# Nanobody mutants against an ABM domain-containing protein

The target is an ABM domain-containing protein from Alphaproteobacteria.

Target sequence: MYARIAEFQSTSKVNCDMIIAFFQNVMIPRNIKNGQLSCEVYRVSETTGFVISSFKNKADATKVMKIMADELNEVKGNTKIKLIEGERIFRIDQ

Starting nanobody (VHH), numbered sequentially along the chain: DVQLVESGGGLVQPGGSLRLSCAASESISKIYFLAWYRQGPGEQRELVAVINKDNLAKYADSVKGRFTISRDNAKNMVYLLMSNLRPEDTAVYYCNRLDREPWGQGTQVTVSS

This is the structural model for those sequences.
């Protein structure tokens, strides 16, 4: 299992609302169809949040990143995006 | 760079309607975000409506239910239909690719009795 966390910070609430809606309605559904296993979107403030994405392996995460690269470039005009990713080394469920 | 030219502004009474137009210099069919901004006197430019490539639209709370953004990819046009206009909607309105240079000259909307 492999995960990517994307932190985002928009310049305004309205832009943040559109970026979240764009994630939820356009990018995430397509990414799931192309090998992403799960996606969770979290809102931290009116202008900030993060996304947790999971994949079977790093290769699938890289594939999905290539598919969405142009879209990420479109949003970066007034939304900062920071990415971290890595292999899962431990899991426990309730 | 895509040039975006705004038109259709004018003087309108409160409660009136107006349609703004935005003509693009090249095809908009592959442009992911198209938006309307406005700037009132002494204010910063604010995003009021945005529409994506699949026609999903989002609005500022101050204009929800009154304004409608649309795009016509065949004509390379973006529209803002404004209804039930209020004096606080008075501003210069700009069409843009989600806060990207270059900005057009805008079109003035004045809501006054």
């Amino acid at each position: 299992m492999y995960a990517r966390i994307a932190e985002f910070q928009s310049t305004s609430k309205v832009n943040c609302d559109m970026i979240i809606a764009f994630f939820q309605n356009v990018m995430i559904p397509r990414n799931i169809k192309n090998g992403q296993l799960s996606c969770e979107v979290y809102r931290v403030s009116e202008t900030t949040g993060f996304v947790i994405s999971s994949f079977k392996n790093k290769a699938d995460a890289t594939k999905v990143m290539k598919i969405m690269a142009d879209e990420l470039n479109e949003v970066k005009g007034n939304t900062k995006i920071k990415l971290i990713e890595g292999e899962r080394i431990f899991r426990i469920d309730q | 760079d895509v040039q975006l030219v705004e038109s259709g502004g004018g003087l309108v009474q409160p409660g009136g309607s107006l349609r703004l137009s935005c003509a693009a210099s090249e095809s908009i069919s592959k442009i992911y975000f198209l938006a309307w901004y406005r700037q009132g006197p002494g204010e910063q430019r604010e995003l009021v409506a945005v529409i994506n490539k699949d026609n999903l639209a989002k609005y500022a709370d101050s204009v929800k239910g009154r304004f409608t953004i649309s795009r016509d990819n065949a004509k390379n046009m973006v529209y803002l239909l404004m209804s039930n206009l209020r004096p606080e909607d008075t501003a210069v309105y700009y069409c843009n690719r989600l806060d990207r240079e270059p900005w057009g000259q805008g079109t003035q909307v004045t809501v006054s009795s």

All structures and binding outcomes here are computed, and none rests on an experimental measurement.

## 1. Y32D/L98R

Y32D/L98R lowers predicted affinity relative to the starting nanobody, which remains the baseline. In CDR1, Y32 rests against target F22, E71 and E74, while L98 in CDR3 only grazes target N15, E74 and N78. The mutant cannot be docked reliably, but replacing an aromatic ring with a carboxylate beside two glutamates is a plausible liability.

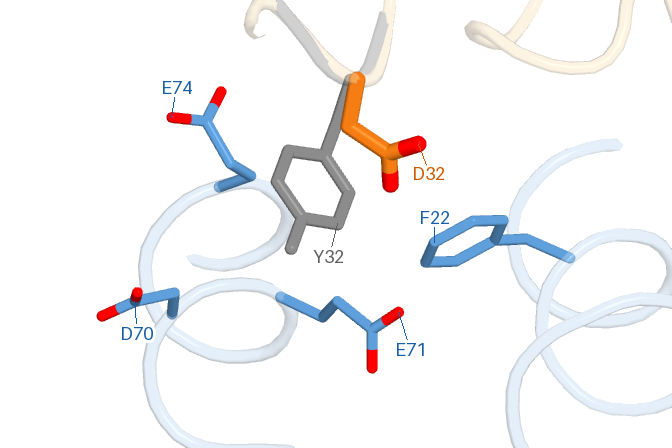
Y32D overlaid on the baseline pose near target F22, D70, E71 and E74, with the old side chain gray, the new one orange and target residues blue. These views use one predicted model apiece and draw its polar contacts as dashes; the text follows the consensus of the predictions, so the two can differ.

## 2. N52D/L98V

N52D/L98V is predicted to be neutral and is not retained. CDR2 position 52 trades faint contact with target F22 and V26 for contact with target M18, and V98 stays peripheral. Elsewhere, nanobody F33 loses target V75, and framework D61 loses its salt bridge to target K13. Gains and losses may roughly cancel.

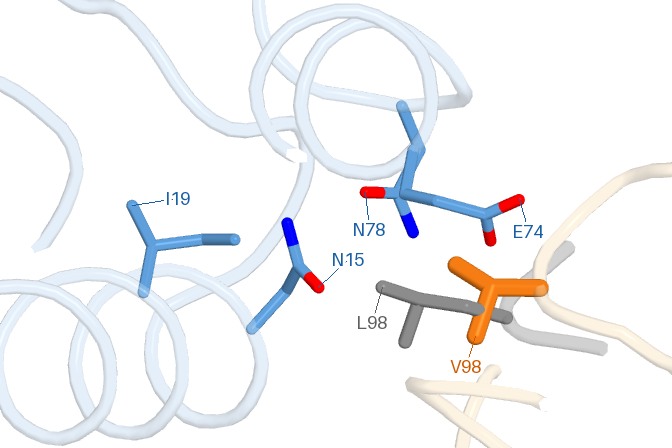
L98V with target N15, I19, E74 and N78.

## 3. D99Y/R100N

The CDR3 mutant D99Y/R100N is predicted to bind more weakly than the baseline. D99 originally lies against target N78, and R100 forms a salt bridge with target E74 and a hydrogen bond to the backbone of target N73. The mutant's placement is uncertain, although a short, neutral asparagine could not preserve that charge pair.

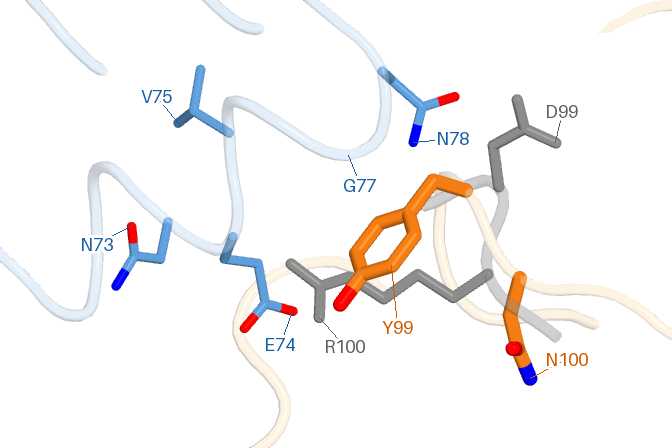
D99Y/R100N with target N73, E74, V75, G77 and N78.

## 4. K53L/D54F

K53L/D54F is predicted to be deleterious and is dropped. In the baseline CDR2, K53 has no consistent contact and D54 merely brushes target V26. Two charged residues become hydrophobic ones at a site that may offer little burial. With no dependable model of the mutant complex, the contacts leave the result unexplained.

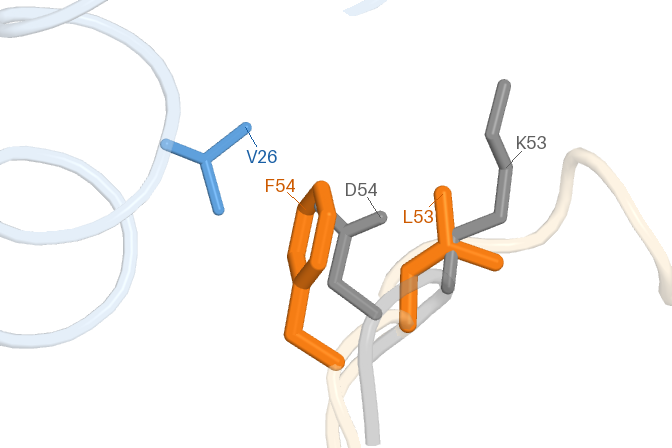
K53L/D54F with target V26.

## 5. R97K/L98F

Predicted affinity is essentially unchanged by R97K/L98F, and the baseline stands. In CDR3, lysine keeps the positive charge with which R97 pairs with target E74, while phenylalanine enlarges the loosely engaged L98. The mutant's position on the target is unresolved, so this is weak evidence that either change is tolerated.

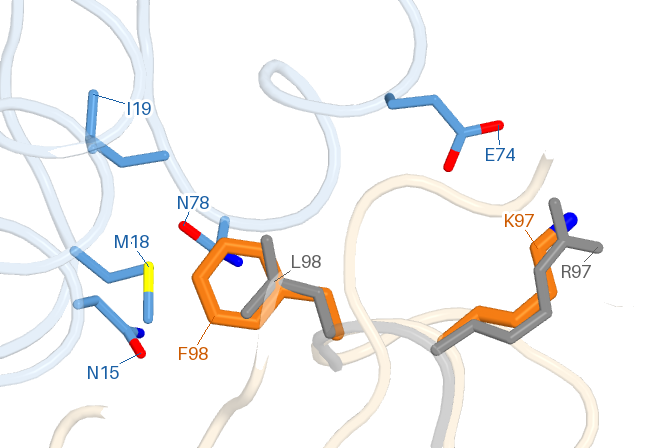
R97K/L98F with target N15, M18, I19, E74 and N78.

## 6. D99P/R100Y

D99P/R100Y is predicted to be damaging and is not kept. Proline constrains the CDR3 backbone where D99 meets target N78, and tyrosine removes the charge that R100 offers to target E74. No reliable docking emerges. Loss of the arginine is shared with mutant 3, but both mutants also alter position 99.

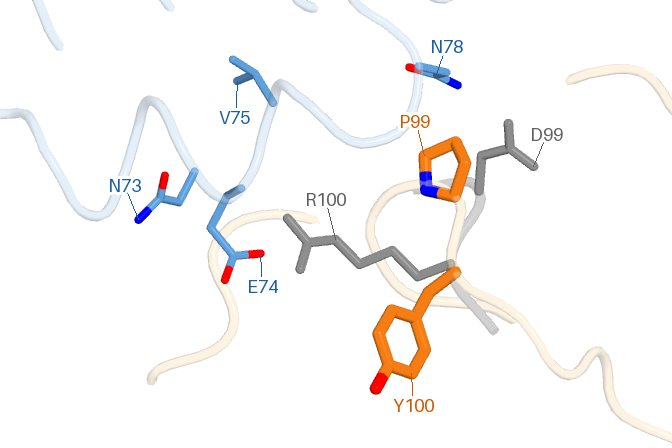
D99P/R100Y overlaid on the baseline pose, with target N73, E74, V75 and N78.

## 7. L56V/Y59Q

The CDR2 mutant L56V/Y59Q is predicted to be tolerated, without displacing the baseline. The nanobody shifts: position 56 moves from target N25 to F22 and V26, and position 59 skims target M18 instead of V14. Nanobody V50 and K58 gain target F22, and R100 gains target G77. However, nanobody Y32 loses target F22 and the D61 salt bridge to target K13 disappears, suggesting an even exchange.

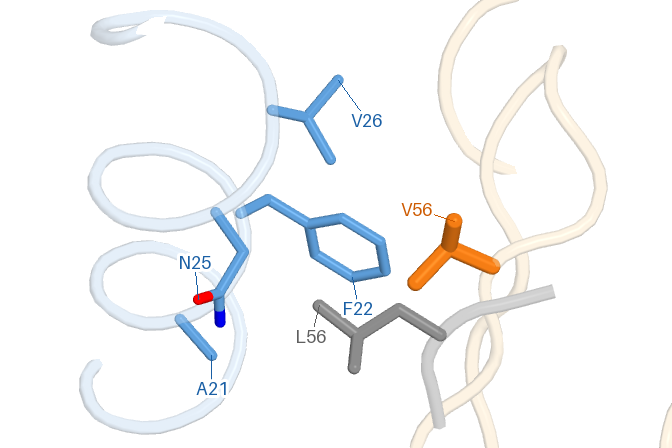
L56V with target A21, F22, N25 and V26.

## 8. F33D/L98K

With F33D/L98K, predicted affinity decreases, and the baseline is retained. F33 in CDR1 sits against target M18, F22, E74 and V75, a largely nonpolar patch, whereas L98 makes only glancing contacts. The mutant complex is poorly defined. Aspartate at 33 would probably be costly to bury and would face the like charge of target E74.

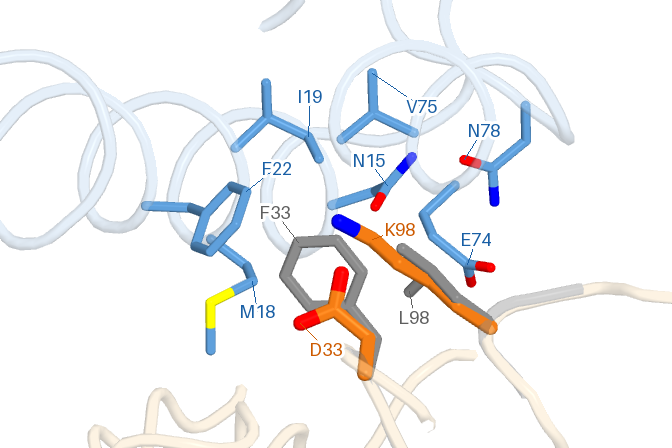
F33D/L98K overlaid on the baseline pose, with target N15, M18, I19, F22, E74, V75 and N78.

## 9. Y32F/F33Y

Y32F/F33Y is predicted to bind more weakly and is discarded. The swap removes a hydroxyl from position 32, near target E71 and E74, and adds one at position 33, near target M18 and F22. No trustworthy placement is obtained, but the result hints that aromatic character alone is insufficient in this CDR1 pair.

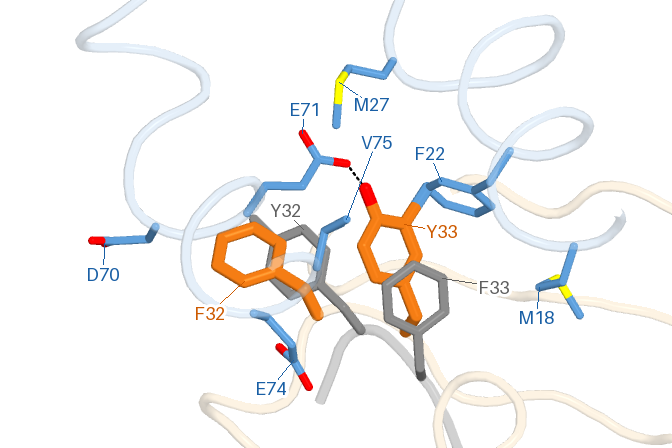
Y32F/F33Y with target M18, F22, M27, D70, E71, E74 and V75.

## 10. K58I/R97H

K58I/R97H is predicted to be deleterious, leaving the baseline in place. K58 in CDR2 lies along target M18 and A21, and R97 forms a salt bridge with target E74. Isoleucine is uncharged and histidine mostly so, which may reduce attraction to nearby target carboxylates. The mutant's docking is too uncertain to confirm this.

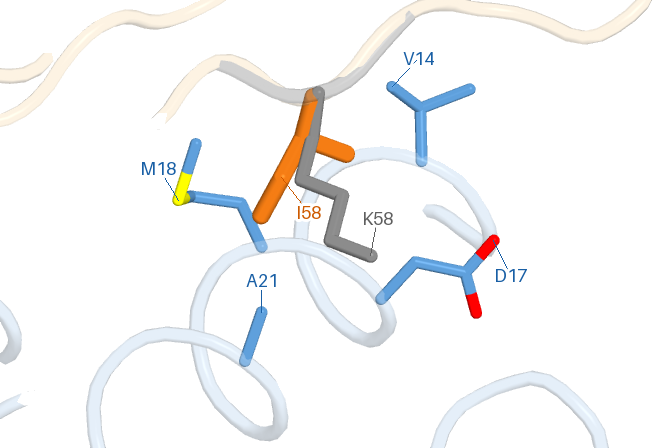
K58I overlaid on the baseline pose, with target V14, D17, M18 and A21.

## 11. N52M/L56I

Predicted affinity increases greatly with N52M/L56I, which becomes the baseline. Where N52 scarcely reaches target F22 and V26, M52 settles against target M18, A21 and F22. I56 keeps the leucine's contact with target N25. The gain comes despite nanobody F33 losing target V75 and D99 losing target N78.

A long, flexible, nonpolar side chain suits this hydrophobic helical face, and probably covers it better than asparagine or the aspartate of mutant 2. The contacts thus point toward M52, although neither change is tested alone.

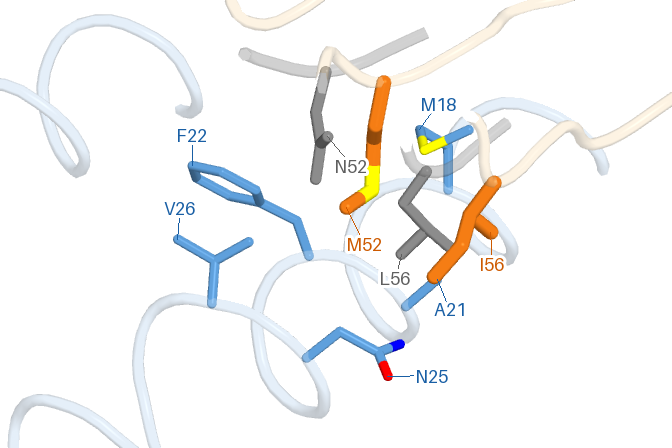
N52M/L56I with target M18, A21, F22, N25 and V26.

## 12. Y32N/L98G

Y32N/L98G is predicted to bind more weakly than the new baseline and is not retained. N32 keeps target F22 and E74 and adds hydrogen bonding to E74, but no longer reaches target E71. G98 loosens the contact that L98 now makes with target N78. Nanobody F33 regains target V75, while R100 loses its salt bridge. The added hydrogen bonding apparently cannot offset the losses.

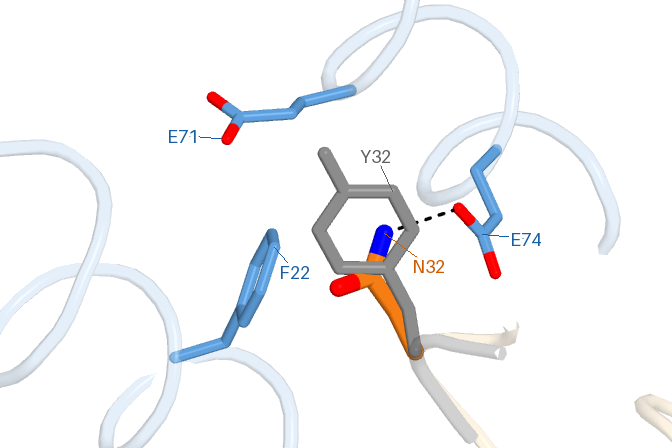
Y32N with target F22, E71 and E74.

## 13. L98I/D99E

The conservative CDR3 mutant L98I/D99E is predicted to be damaging and is dropped. I98 meets target N78 as leucine does, and neither D99 nor E99 holds a persistent contact. The contacts do not account for the decline, though β-branching at 98 could alter the loop's preferred shape.

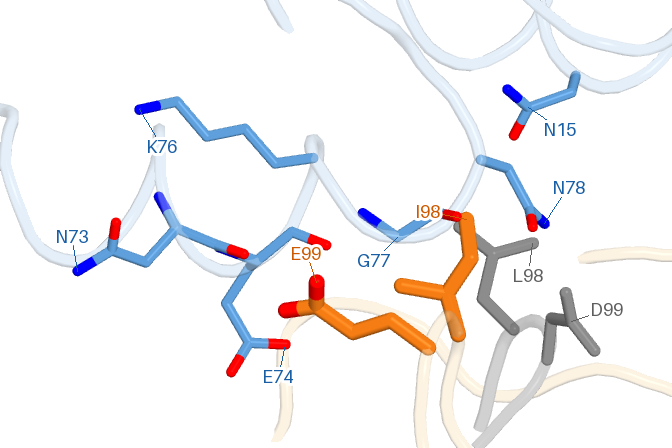
L98I/D99E with target N15, N73, E74, K76, G77 and N78.

## 14. D54G/N55G

D54G/N55G is predicted to be beneficial and becomes the baseline, carrying M52 and I56 forward. D54 only brushes target N25 and V26, N55 has no stable contact, and neither glycine engages the target. Any benefit is therefore likely indirect. Glycines may ease the CDR2 turn between M52 and I56, a reading compatible with the poorer result for bulky F54 in mutant 4.

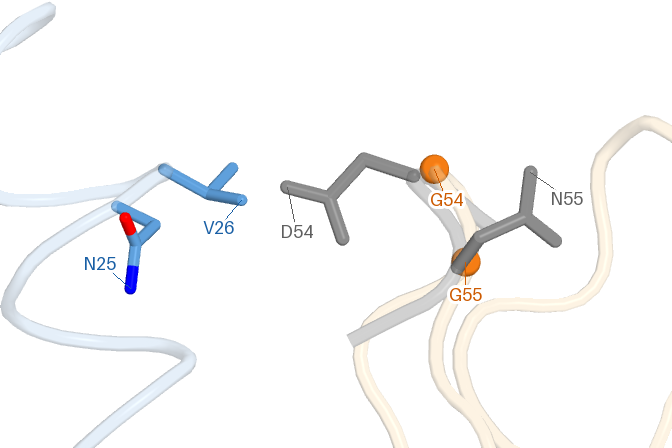
D54G/N55G with target N25 and V26.

## 15. L98G/R100S

Predicted affinity falls sharply with L98G/R100S, and the baseline stands. S100 loses the arginine's salt bridge to target E74 and makes no lasting contact, while G98 only skims target G77 and N78. Nanobody Y32 gains a hydrogen bond to target E71 and F33 gains target V75, but these seem poor compensation for loosening both CDR3 contacts.

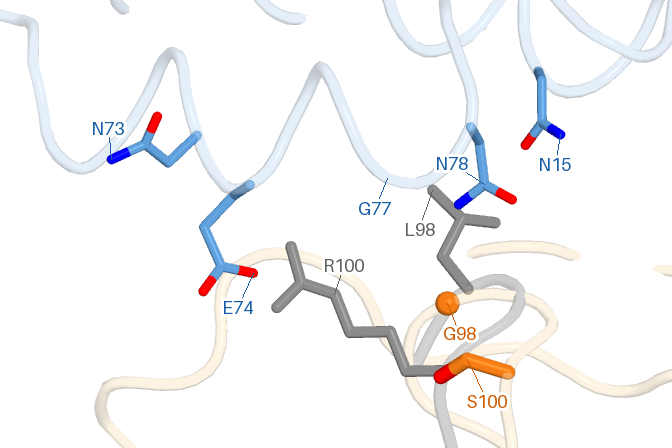
L98G/R100S with target N15, N73, E74, G77 and N78.

## 16. I31V/K53R

I31V/K53R is predicted to be deleterious and is not kept. Neither CDR1 position 31 nor CDR2 position 53 consistently contacts the target, before or after the change. Nanobody Y32 gains a hydrogen bond to target E71 and F33 gains target V75, but R100 loses its salt bridge to target E74. That indirect loss may explain the decline.

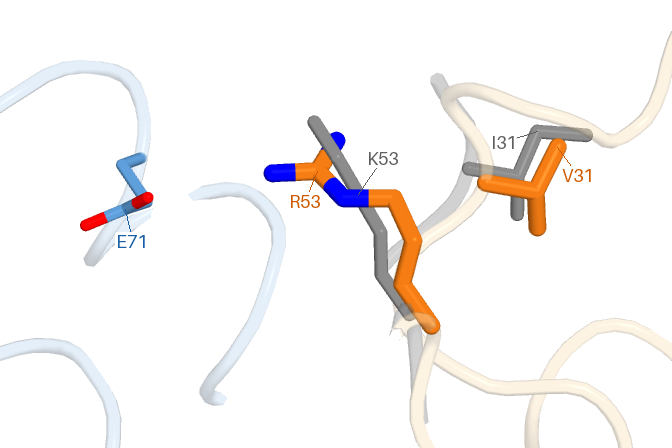
I31V/K53R with target E71.

## 17. Y32F/K58E

Y32F/K58E is predicted to bind much more weakly and is discarded. F32 preserves the tyrosine's contacts with target F22, E71 and E74 and adds target V26. E58 lies against target D17 and M18, as K58 does in this baseline, but now sets a negative charge beside D17. Repulsion is the likeliest cause, though loss of the Y32 hydroxyl may contribute.

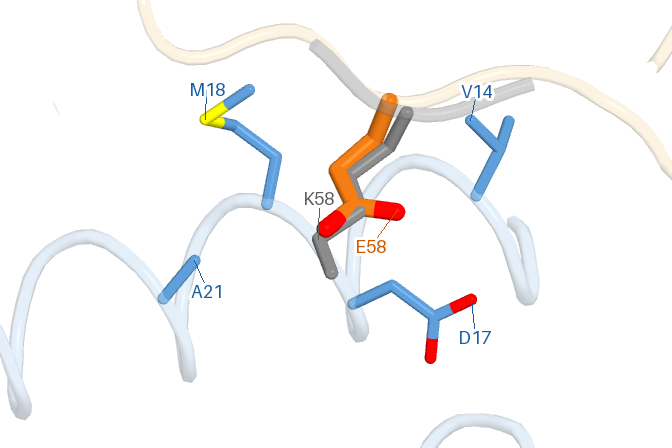
K58E with target V14, D17, M18 and A21.

## 18. F33L/L98G

F33L/L98G lowers predicted affinity and is not retained. F33 covers target M18, I19 and F22, whereas L33 reaches only target M18 and V75, and G98 gives up target N78. Nanobody Y32 gains target V75 and D99 hydrogen-bonds to target N78, but framework L47 loses target N15. The smaller side chains probably fill the interface less completely.

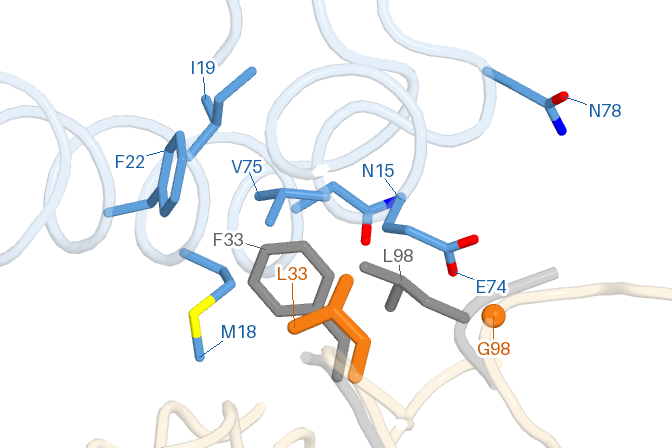
F33L/L98G with target N15, M18, I19, F22, E74, V75 and N78.

## The final design and what the predictions favor

The best design is mutant 14, N52M/D54G/N55G/L56I relative to the start. It is predicted to bind far more tightly than the starting nanobody, with moderate confidence in the modelled interface.

Final sequence: DVQLVESGGGLVQPGGSLRLSCAASESISKIYFLAWYRQGPGEQRELVAVIMKGGIAKYADSVKGRFTISRDNAKNMVYLLMSNLRPEDTAVYYCNRLDREPWGQGTQVTVSS

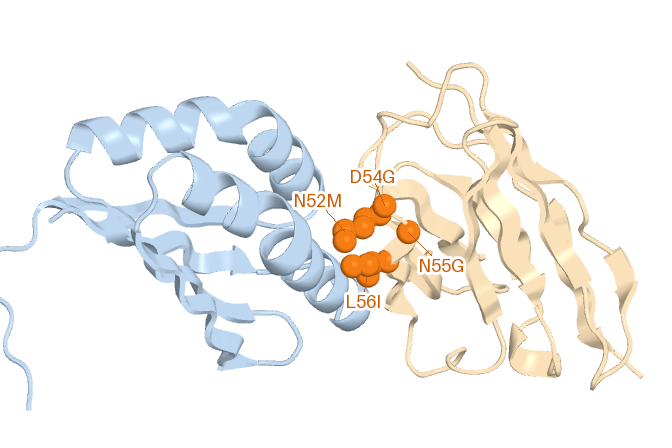
The final complex, with the target pale blue, the nanobody pale orange and side chains that differ from the start as orange spheres.

The predictions favor nonpolar coverage of the helical face bearing target M18, I19, F22 and V26. Nanobody F33 and M52 supply an aromatic ring and a long hydrophobic chain there, supported by V50. I56 meets target N25, and framework L47 meets target V14 and N15. Tyrosine is preferred at 32, spanning target F22, E71 and E74, while glycines suit the non-contacting positions 54 and 55.

Around this core, the models favor complementary charge: nanobody R100 with target E74, K58 near target D17, and D61 with target K13. Nanobody K64 also lies near target K13, a possible repulsion left untested. L98 provides contact with target N78.

Because every mutant carries two changes, preferences at single positions remain inferences. On that basis, the predictions argue against acidic residues at nanobody positions 32, 33 and 58, smaller side chains in the CDR1 aromatic pair, glycine at 98, and replacement of R100.